# Side-chain replacements in a minibinder against an MPN domain-containing protein

## The starting interface

The starting design was a 65-residue helical minibinder directed at an MPN domain-containing protein from the PVC group of bacteria. All structures and binding outcomes described here came from computational prediction, and none was measured.

Target sequence: MDPHPSYVPECSDTPLTVKELPQEMQPREEFARRGAANVADEVLLAILLRTGVPGKNVTELARELLRRYKGLANLCHAEFEELRNLKIKGLGTVKCMELAAALEISRRALTHQQRHDSRDDACPVREPESVYRLLAPLARGLQQEVFWTVLLNTKNRLIGQPIETTRGLLDTSPVHPREVFAKAVRYSAASVILAHNHPSGDPTPSKEDIDITRRLIEAARILGIRVLDHLIVGKPSPTSPGFVSLRERNLVSFT

Starting binder sequence: QRSAEDILYDYFAENGLIPLFRRLLRVFKSRNGDGPDEESFTSYFELFAYLFGDDDDLLRILRRA

Co-folded model of the target and the binder:
Amino acid sequence: MDPHPSYVPECSDTPLTVKELPQEMQPREEFARRGAANVADEVLLAILLRTGVPGKNVTELARELLRRYKGLANLCHAEFEELRNLKIKGLGTVKCMELAAALEISRRALTHQQRHDSRDDACPVREPESVYRLLAPLARGLQQEVFWTVLLNTKNRLIGQPIETTRGLLDTSPVHPREVFAKAVRYSAASVILAHNHPSGDPTPSKEDIDITRRLIEAARILGIRVLDHLIVGKPSPTSPGFVSLRERNLVSFT
Amino acid sequence: QRSAEDILYDYFAENGLIPLFRRLLRVFKSRNGDGPDEESFTSYFELFAYLFGDDDDLLRILRRA
């Protein structure tokens, strides 16, 4: 295996500053002095990781993480299992959980802010474009297919955030009606909109997408829940809005 | 011998899905009042198992009830 050594841009040529404190305390002192907004990314990570191990202090551990991911922007997409599988000395299960939790909090905060900035968050959902705007940030950069259920009340207003039902290849991790509708029942949804992404960026529906949509509609009918649409999220292009609505394409009957 | 409803309750309880089972029962009872004949009731529970359960084992157990 041939790792790709690369610069971590914030770490190049940074002078040593504090020599009289224990190495684990230097990031905390810098944070206290300068504040969170004014410290380097490696200092933030060092705070989260708290300590290193013999032979690798916490700052070195943070730099290695940033190097492996080529920066914080990429690291923010990391999940627990991915971090664990790096097999980095000093990055044990507890530290991976702590880091994964912090990254998940960051992802949720960003998603929440984007919904509050959207005019459609204050209004009933009326058209597929509104749902696409909600989902596009969640789908950006995903390497796997993810299936979401969007819950709506009787006034077609969102109930909470889109709920992730499954993640991974569809033929090995198919969407099951009980997973979709257990949440819809728990939150008293009147209707749902189904969605998933294609990591390729091509939102063209497959036969499997159509078949699962029909199965979910039948299960929803038994529950008295309406399925309004199924959106497939891809990438926008000069000739494509970046998604397909199965209802608008008349590929499935949603009555 | 246990009823089909009891078998399904235990299955959904073991899988953490009691609210889903209660919604299915509520919809069924609202459509059928005090309950249909035995054959209609059994067929509806088989549909529950087919759509929402682990297909083969649950259906086999229900058919013996």

The binder lay across a largely nonpolar helical patch of the target. In binder helix 2, Leu17 rested on target Arg178, Leu20 on Arg178, Phe181 and Leu223, and Leu24 and Val27 on Leu223. Binder Arg23 touched target Val185 and Leu223 and hydrogen-bonded to the backbone of Leu223 and Gly224.

From binder helix 3, Tyr44, Leu47 and Leu51 gathered around target Ile222. In the following loop, Phe52 lay against target Pro177, Arg178, Phe181, Ala219 and Leu223, while the backbone of binder Phe52 and Gly53 hydrogen-bonded to Arg178. Each mutant was made from the best design so far and compared with it, and all replacements were in the binder.

## Helix 1 and the interface leucines

Given p.Tyr9Arg, the binder was predicted to bind the target worse. Tyr9, in helix 1, had no steady contact with the target, and the mutant could not be docked with confidence. The contacts did not explain the loss.

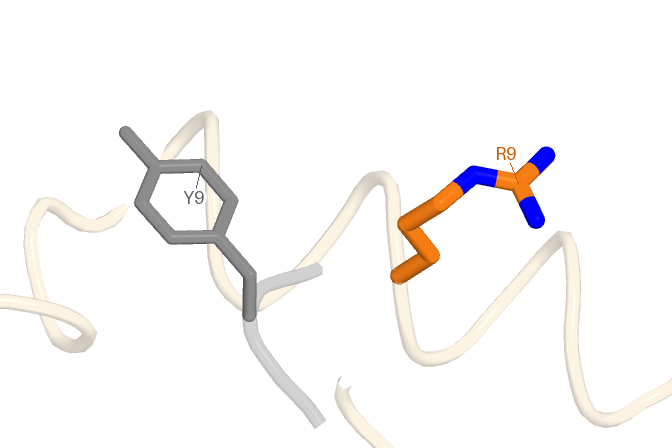
The p.Tyr9Arg site, with no target residue near enough to draw; close-ups show old side chains in gray, new ones in orange and target residues in blue. Only one of the repeated predictions is pictured each time, with dashes for its possible hydrogen bonds; some don't hold up in repeat predictions, and the text doesn't count them.

With p.Leu17Phe, predicted binding deteriorated relative to the best design so far. Leu17 had leaned on target Arg178, whereas the mutant had no reliable placement. A rigid, bulkier ring may have fitted poorly beside that arginine.

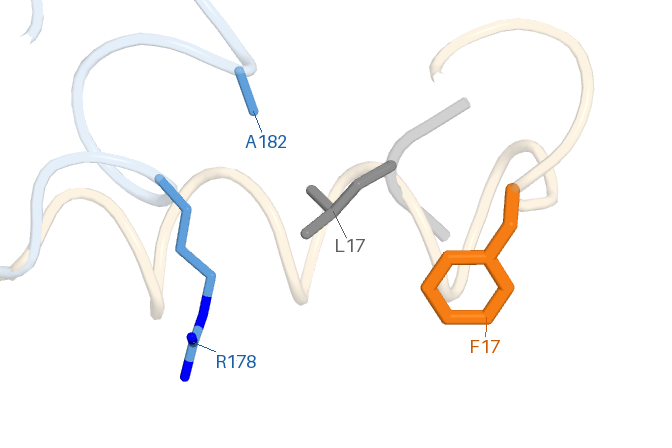
The p.Leu17Phe site with target Arg178 and Ala182.

When the binder underwent p.Leu20Trp, its complex was predicted to form less readily. Leu20 had sat among target Arg178, Phe181 and Leu223, and no convincing arrangement emerged with tryptophan. Its fused rings were possibly too large for the space.

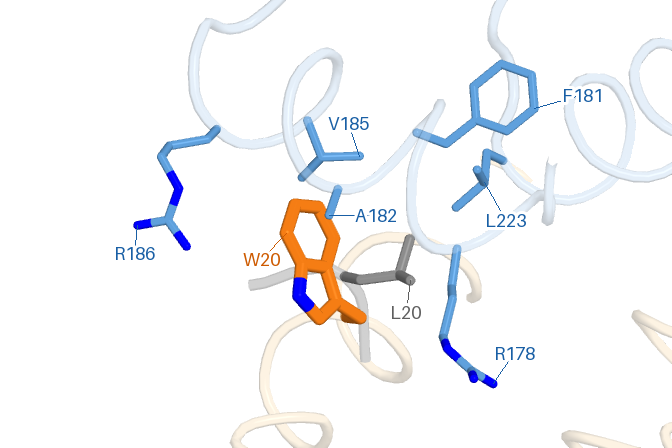
The p.Leu20Trp site with target Arg178, Phe181, Val185 and Leu223 among its neighbors.

Against the best design so far, p.Tyr11Phe+p.Leu47Val lost on predicted binding. Tyr11 had only grazed target Arg178, and Leu47 had rested on Ile222. The mutant's position on the target was uncertain, and this comparison could not separate the missing hydroxyl from the shortened aliphatic side chain.

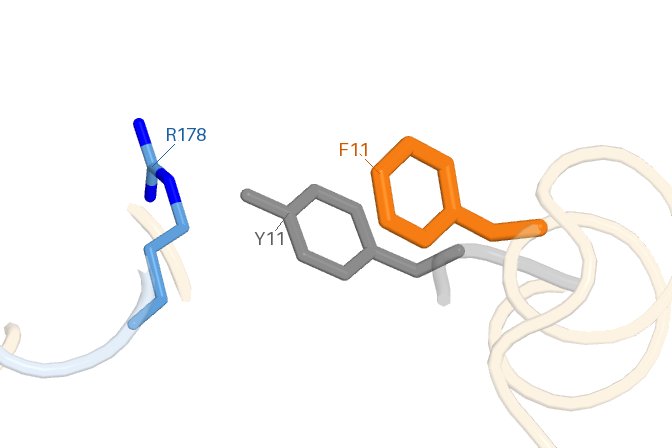
The p.Tyr11Phe replacement with target Arg178.

## The Phe52 loop, helix 3 and the periphery

Given p.Phe52Val, the binder was expected to bind about as well as before. Of the broad surface covered by phenylalanine, valine kept only target Pro177. However, binder Phe48 now reached target Leu223, binder Asp54 lay against Arg178, and the backbone of binder Leu51 hydrogen-bonded to Arg215. These contacts may have compensated for the ring. The starting design was retained.

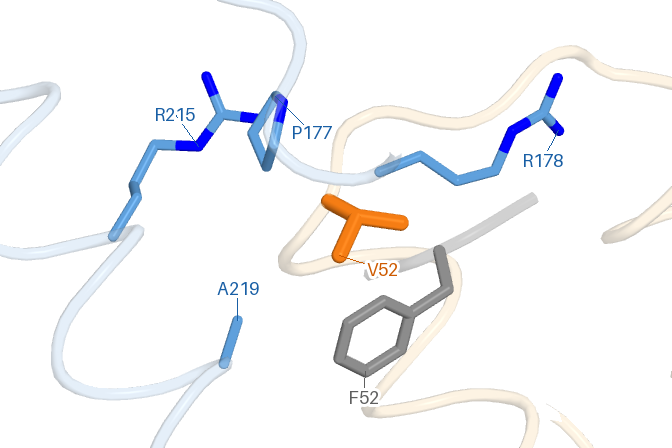
The p.Phe52Val site with target Pro177, Arg178, Arg215 and Ala219.

With p.Phe52Ser, computed binding deteriorated. The ring's contacts around target Pro177, Phe181 and Leu223 gave way to an uncertain docking. Since valine had been tolerated, serine was probably too small or too polar for this hydrophobic surface.

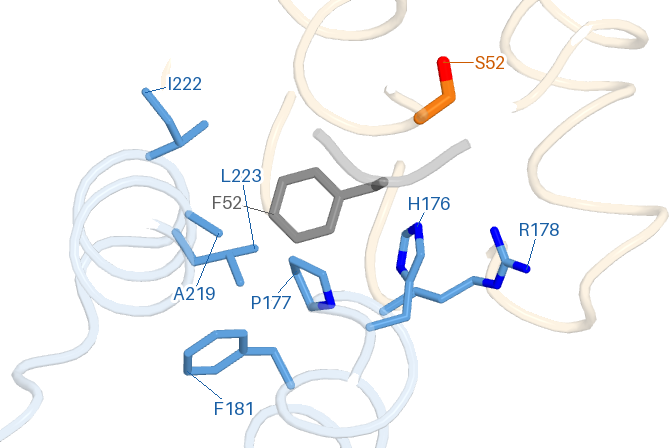
The p.Phe52Ser site with target Pro177, Arg178, Phe181 and Leu223 among its neighbors.

After p.Tyr11Asp, the complex was predicted to form less readily. Tyr11's marginal contact with target Arg178 accounted for little, and although aspartate can pair with arginine, the mutant found no dependable position. Tyrosine may instead have supported the binder's own fold.

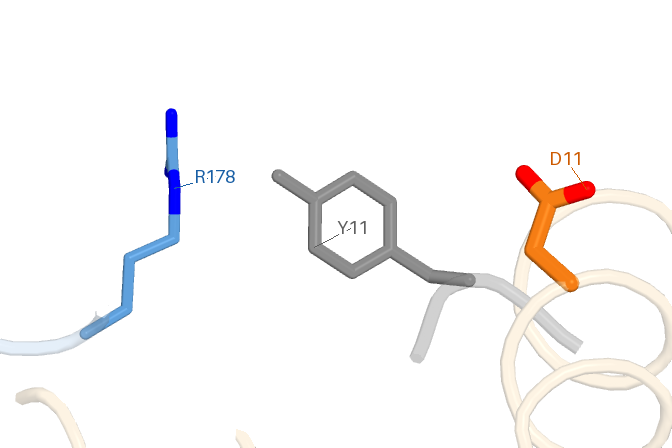
The p.Tyr11Asp site with target Arg178.

Against the best design so far, p.Glu46Arg likely lost on predicted binding. This reversed a charge in helix 3 at a position with no lasting target contact. The mutant could not be placed reliably, for reasons the contacts did not reveal.

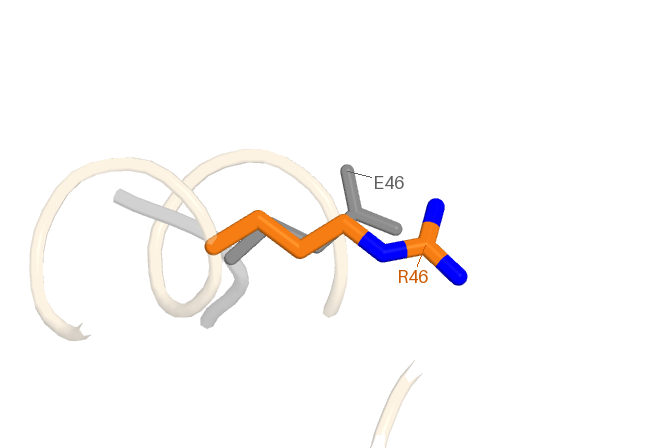
The p.Glu46Arg site, with no target residue near enough to draw.

Given p.Phe52Asp, the binder was predicted to bind worse, and no trustworthy complex was obtained. Phe52 had touched target Arg178, but its other partners were nonpolar. The cost of burying a carboxylate there plausibly outweighed any attraction to the arginine.

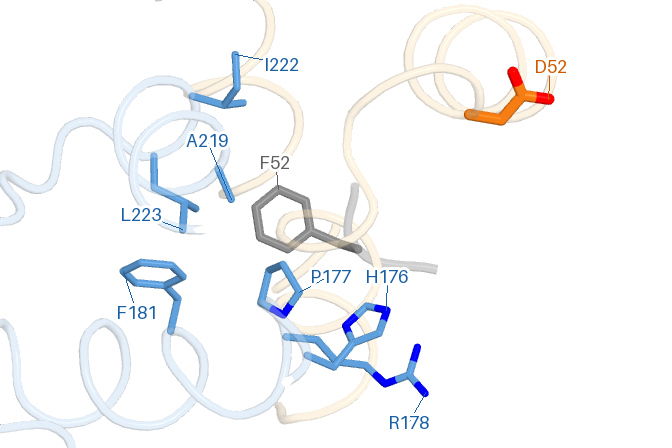
The p.Phe52Asp site with target Pro177, Arg178, Phe181 and Ala219 among its neighbors.

With p.Leu47Val alone, predicted binding held steady, and the replacement was not kept. Valine still touched target Ile222, and the backbone of binder Leu51 gained a hydrogen bond to target Arg215. The earlier loss with p.Tyr11Phe+p.Leu47Val therefore seemed to arise from p.Tyr11Phe or from the combination.

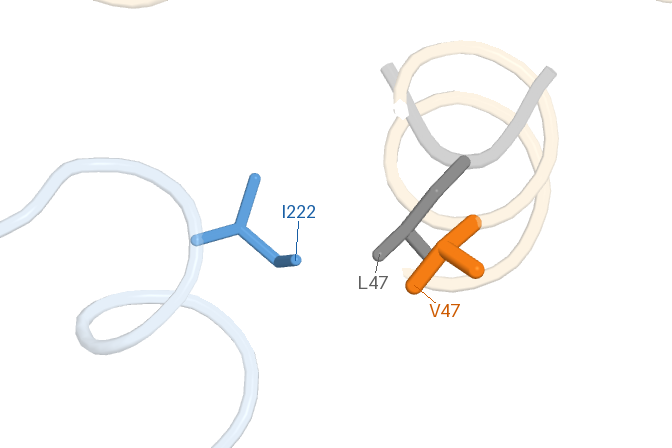
The p.Leu47Val site with target Ile222.

When the binder underwent p.Phe48Trp+p.Phe52His, its complex was expected to form less readily. Phe48 had only brushed target Ile222, while Phe52 had covered the patch around Phe181. The mutant lacked a credible binding mode. Added bulk at 48, added polarity at 52, or both could have been responsible.

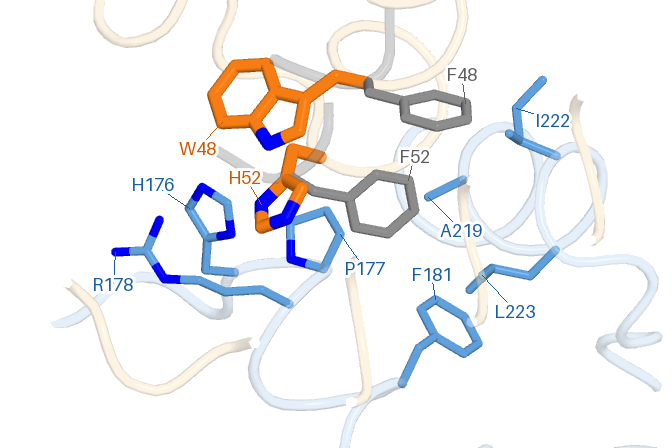
The p.Phe48Trp+p.Phe52His sites with target Arg178, Phe181, Ile222 and Leu223 among their neighbors.

Against the best design so far, p.Leu47Arg+p.Leu51Ala won on predicted binding. Both leucines had rested on target Ile222. Arg47 kept that contact, presumably through its aliphatic stem, while Ala51 met target Ala219 instead. Elsewhere, binder Leu20 lost its packing on target Arg178, and binder Arg23 its packing on Leu223. Helix 3 may have settled more comfortably, but the contacts gave no clear cause and neither replacement could be credited alone. Both were carried forward.

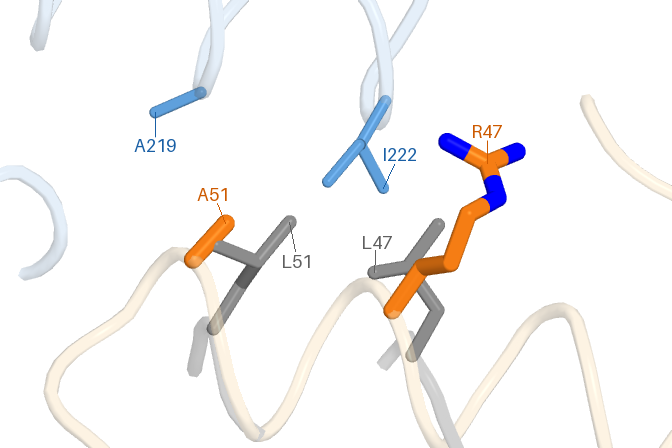
The p.Leu47Arg+p.Leu51Ala sites with target Ala219 and Ile222.

## Helix 2 and the surroundings of target Arg178

Given p.Arg23Gln, the binder was predicted to bind no differently. Glutamine preserved the contact with target Val185 and the hydrogen bond to the Leu223 backbone. It lost the bond to Gly224 but added packing on Leu223, and binder Arg47 formed a salt bridge with target Glu218. A long hydrogen-bond donor apparently sufficed without a charge. Arg23 was retained.

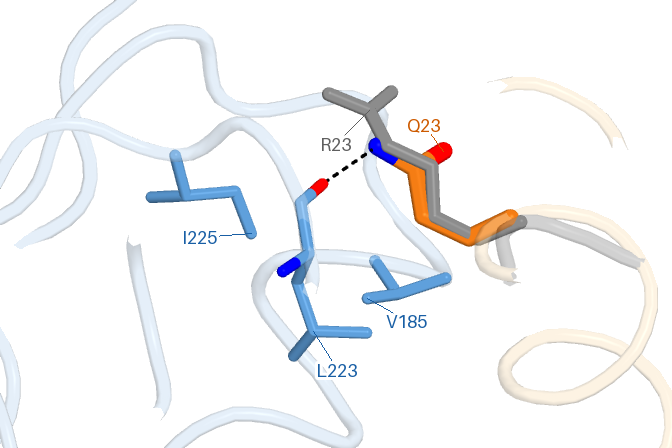
The p.Arg23Gln site with target Val185, Leu223 and Ile225.

With p.Leu17Glu, predicted binding improved greatly over the best design so far. In that design Leu17 hardly reached target Arg178, whereas glutamate both lay along it and formed a salt bridge. Binder Phe48 also came to rest on Arg178, and the Phe52 backbone regained its hydrogen bond to it. Charge pairing, which neither leucine nor phenylalanine could offer, probably held the arginine in place for these neighbors. The replacement was carried forward.

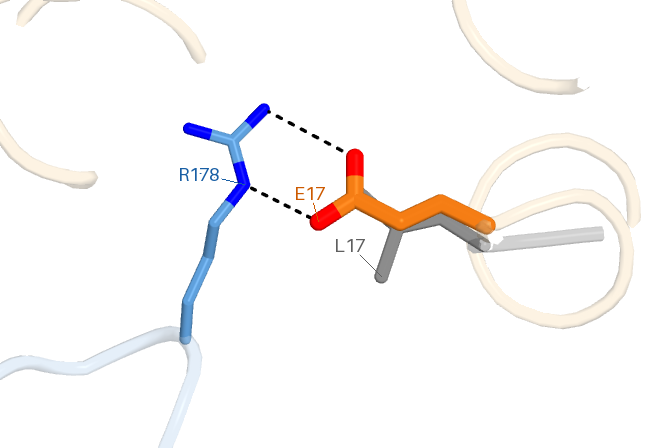
The p.Leu17Glu site with target Arg178.

After p.Ile18Tyr, the complex was predicted to form about as readily. Ile18 had no steady target partner, while tyrosine lay against target Asn38, Val39 and Ala40. The binder shifted, bringing its Tyr9 onto target Ala40 and its Arg22 into a salt bridge with target Asp41. The new contacts brought no net advantage, and Ile18 was retained.

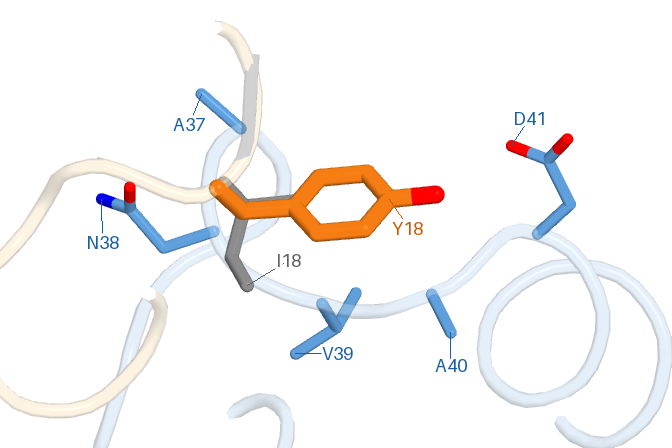
The p.Ile18Tyr site with target Ala37, Asn38, Val39, Ala40 and Asp41.

Against the best design so far, p.Leu20Phe won on predicted binding. Leu20 by then rested only on target Leu223, whereas phenylalanine spanned Arg178, Phe181, Ala182, Val185 and Leu223. Binder Ile18 also reached target His77, binder Pro19 met Val185, and binder Arg23 hydrogen-bonded to the Ala189 backbone. A single ring appeared to fill space that leucine left empty and tryptophan may have overfilled, although tryptophan had been tested in the starting design. The replacement was carried forward.

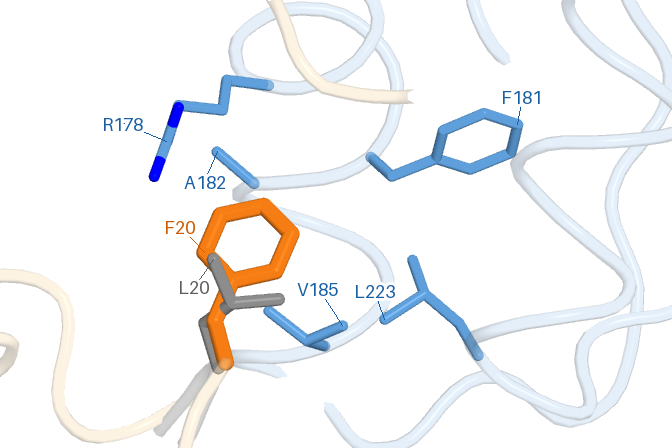
The p.Leu20Phe site with target Arg178, Phe181, Ala182, Val185 and Leu223.

Given p.Phe48Tyr, the binder was predicted to bind far worse. Phe48 had lain against target Arg178 and Ile222, and the mutant could not be positioned with confidence. The added hydroxyl may have clashed or been buried without a partner. Intolerance of extra bulk would also fit the earlier mutant containing Trp48.

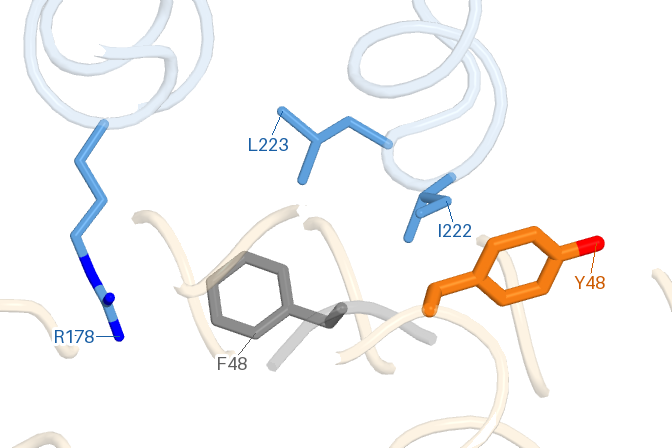
The p.Phe48Tyr site with target Arg178, Ile222 and Leu223.

## The interface as a whole

The best design overall carried p.Leu17Glu+p.Leu20Phe+p.Leu47Arg+p.Leu51Ala. It was predicted to bind far better than the starting design, with a confidently modelled interface.

Final binder sequence: QRSAEDILYDYFAENGEIPFFRRLLRVFKSRNGDGPDEESFTSYFERFAYAFGDDDDLLRILRRA

Its contacts extended beyond the original patch. Binder helix 1 reached target Tyr69, Lys70 and Asn74, while binder Arg22 formed salt bridges with target Glu79 and Glu82. Binder Asp55 joined Glu17 in pairing with target Arg178.

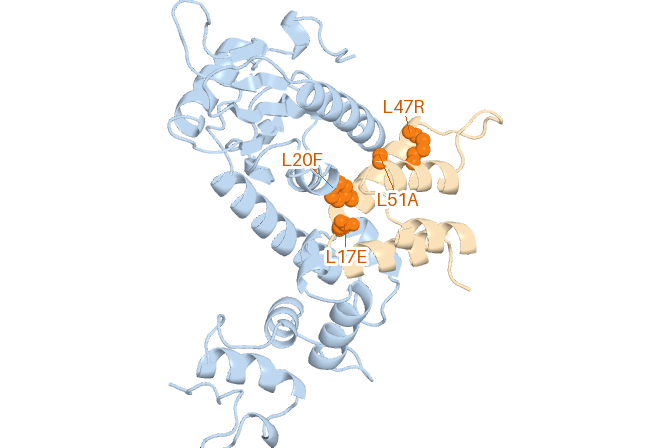
The final complex, with the target in pale blue, the binder in pale orange and side chains that differ from the start as orange spheres.

The predictions favored a binder that met both the charge of target Arg178 and the nonpolar surface beside it. That meant glutamate at binder position 17, phenylalanine at 20 over target Phe181, Val185 and Leu223, and phenylalanine at 48 against Arg178 and Ile222. Position 52 suited a hydrophobic side chain, either phenylalanine or valine, and position 23 a long donor, arginine or glutamine, able to reach the backbone of target Leu223. Near target Ile222 and Ala219, Arg47 and Ala51 were favored as a pair.

The predictions disfavored phenylalanine at binder position 17, tryptophan at 20, tyrosine at 48, and serine or aspartate at 52. They also argued against treating peripheral positions as free to change, since arginine at 9 or 46 and aspartate at 11 each weakened predicted binding where the original residue had made little or no contact with the target.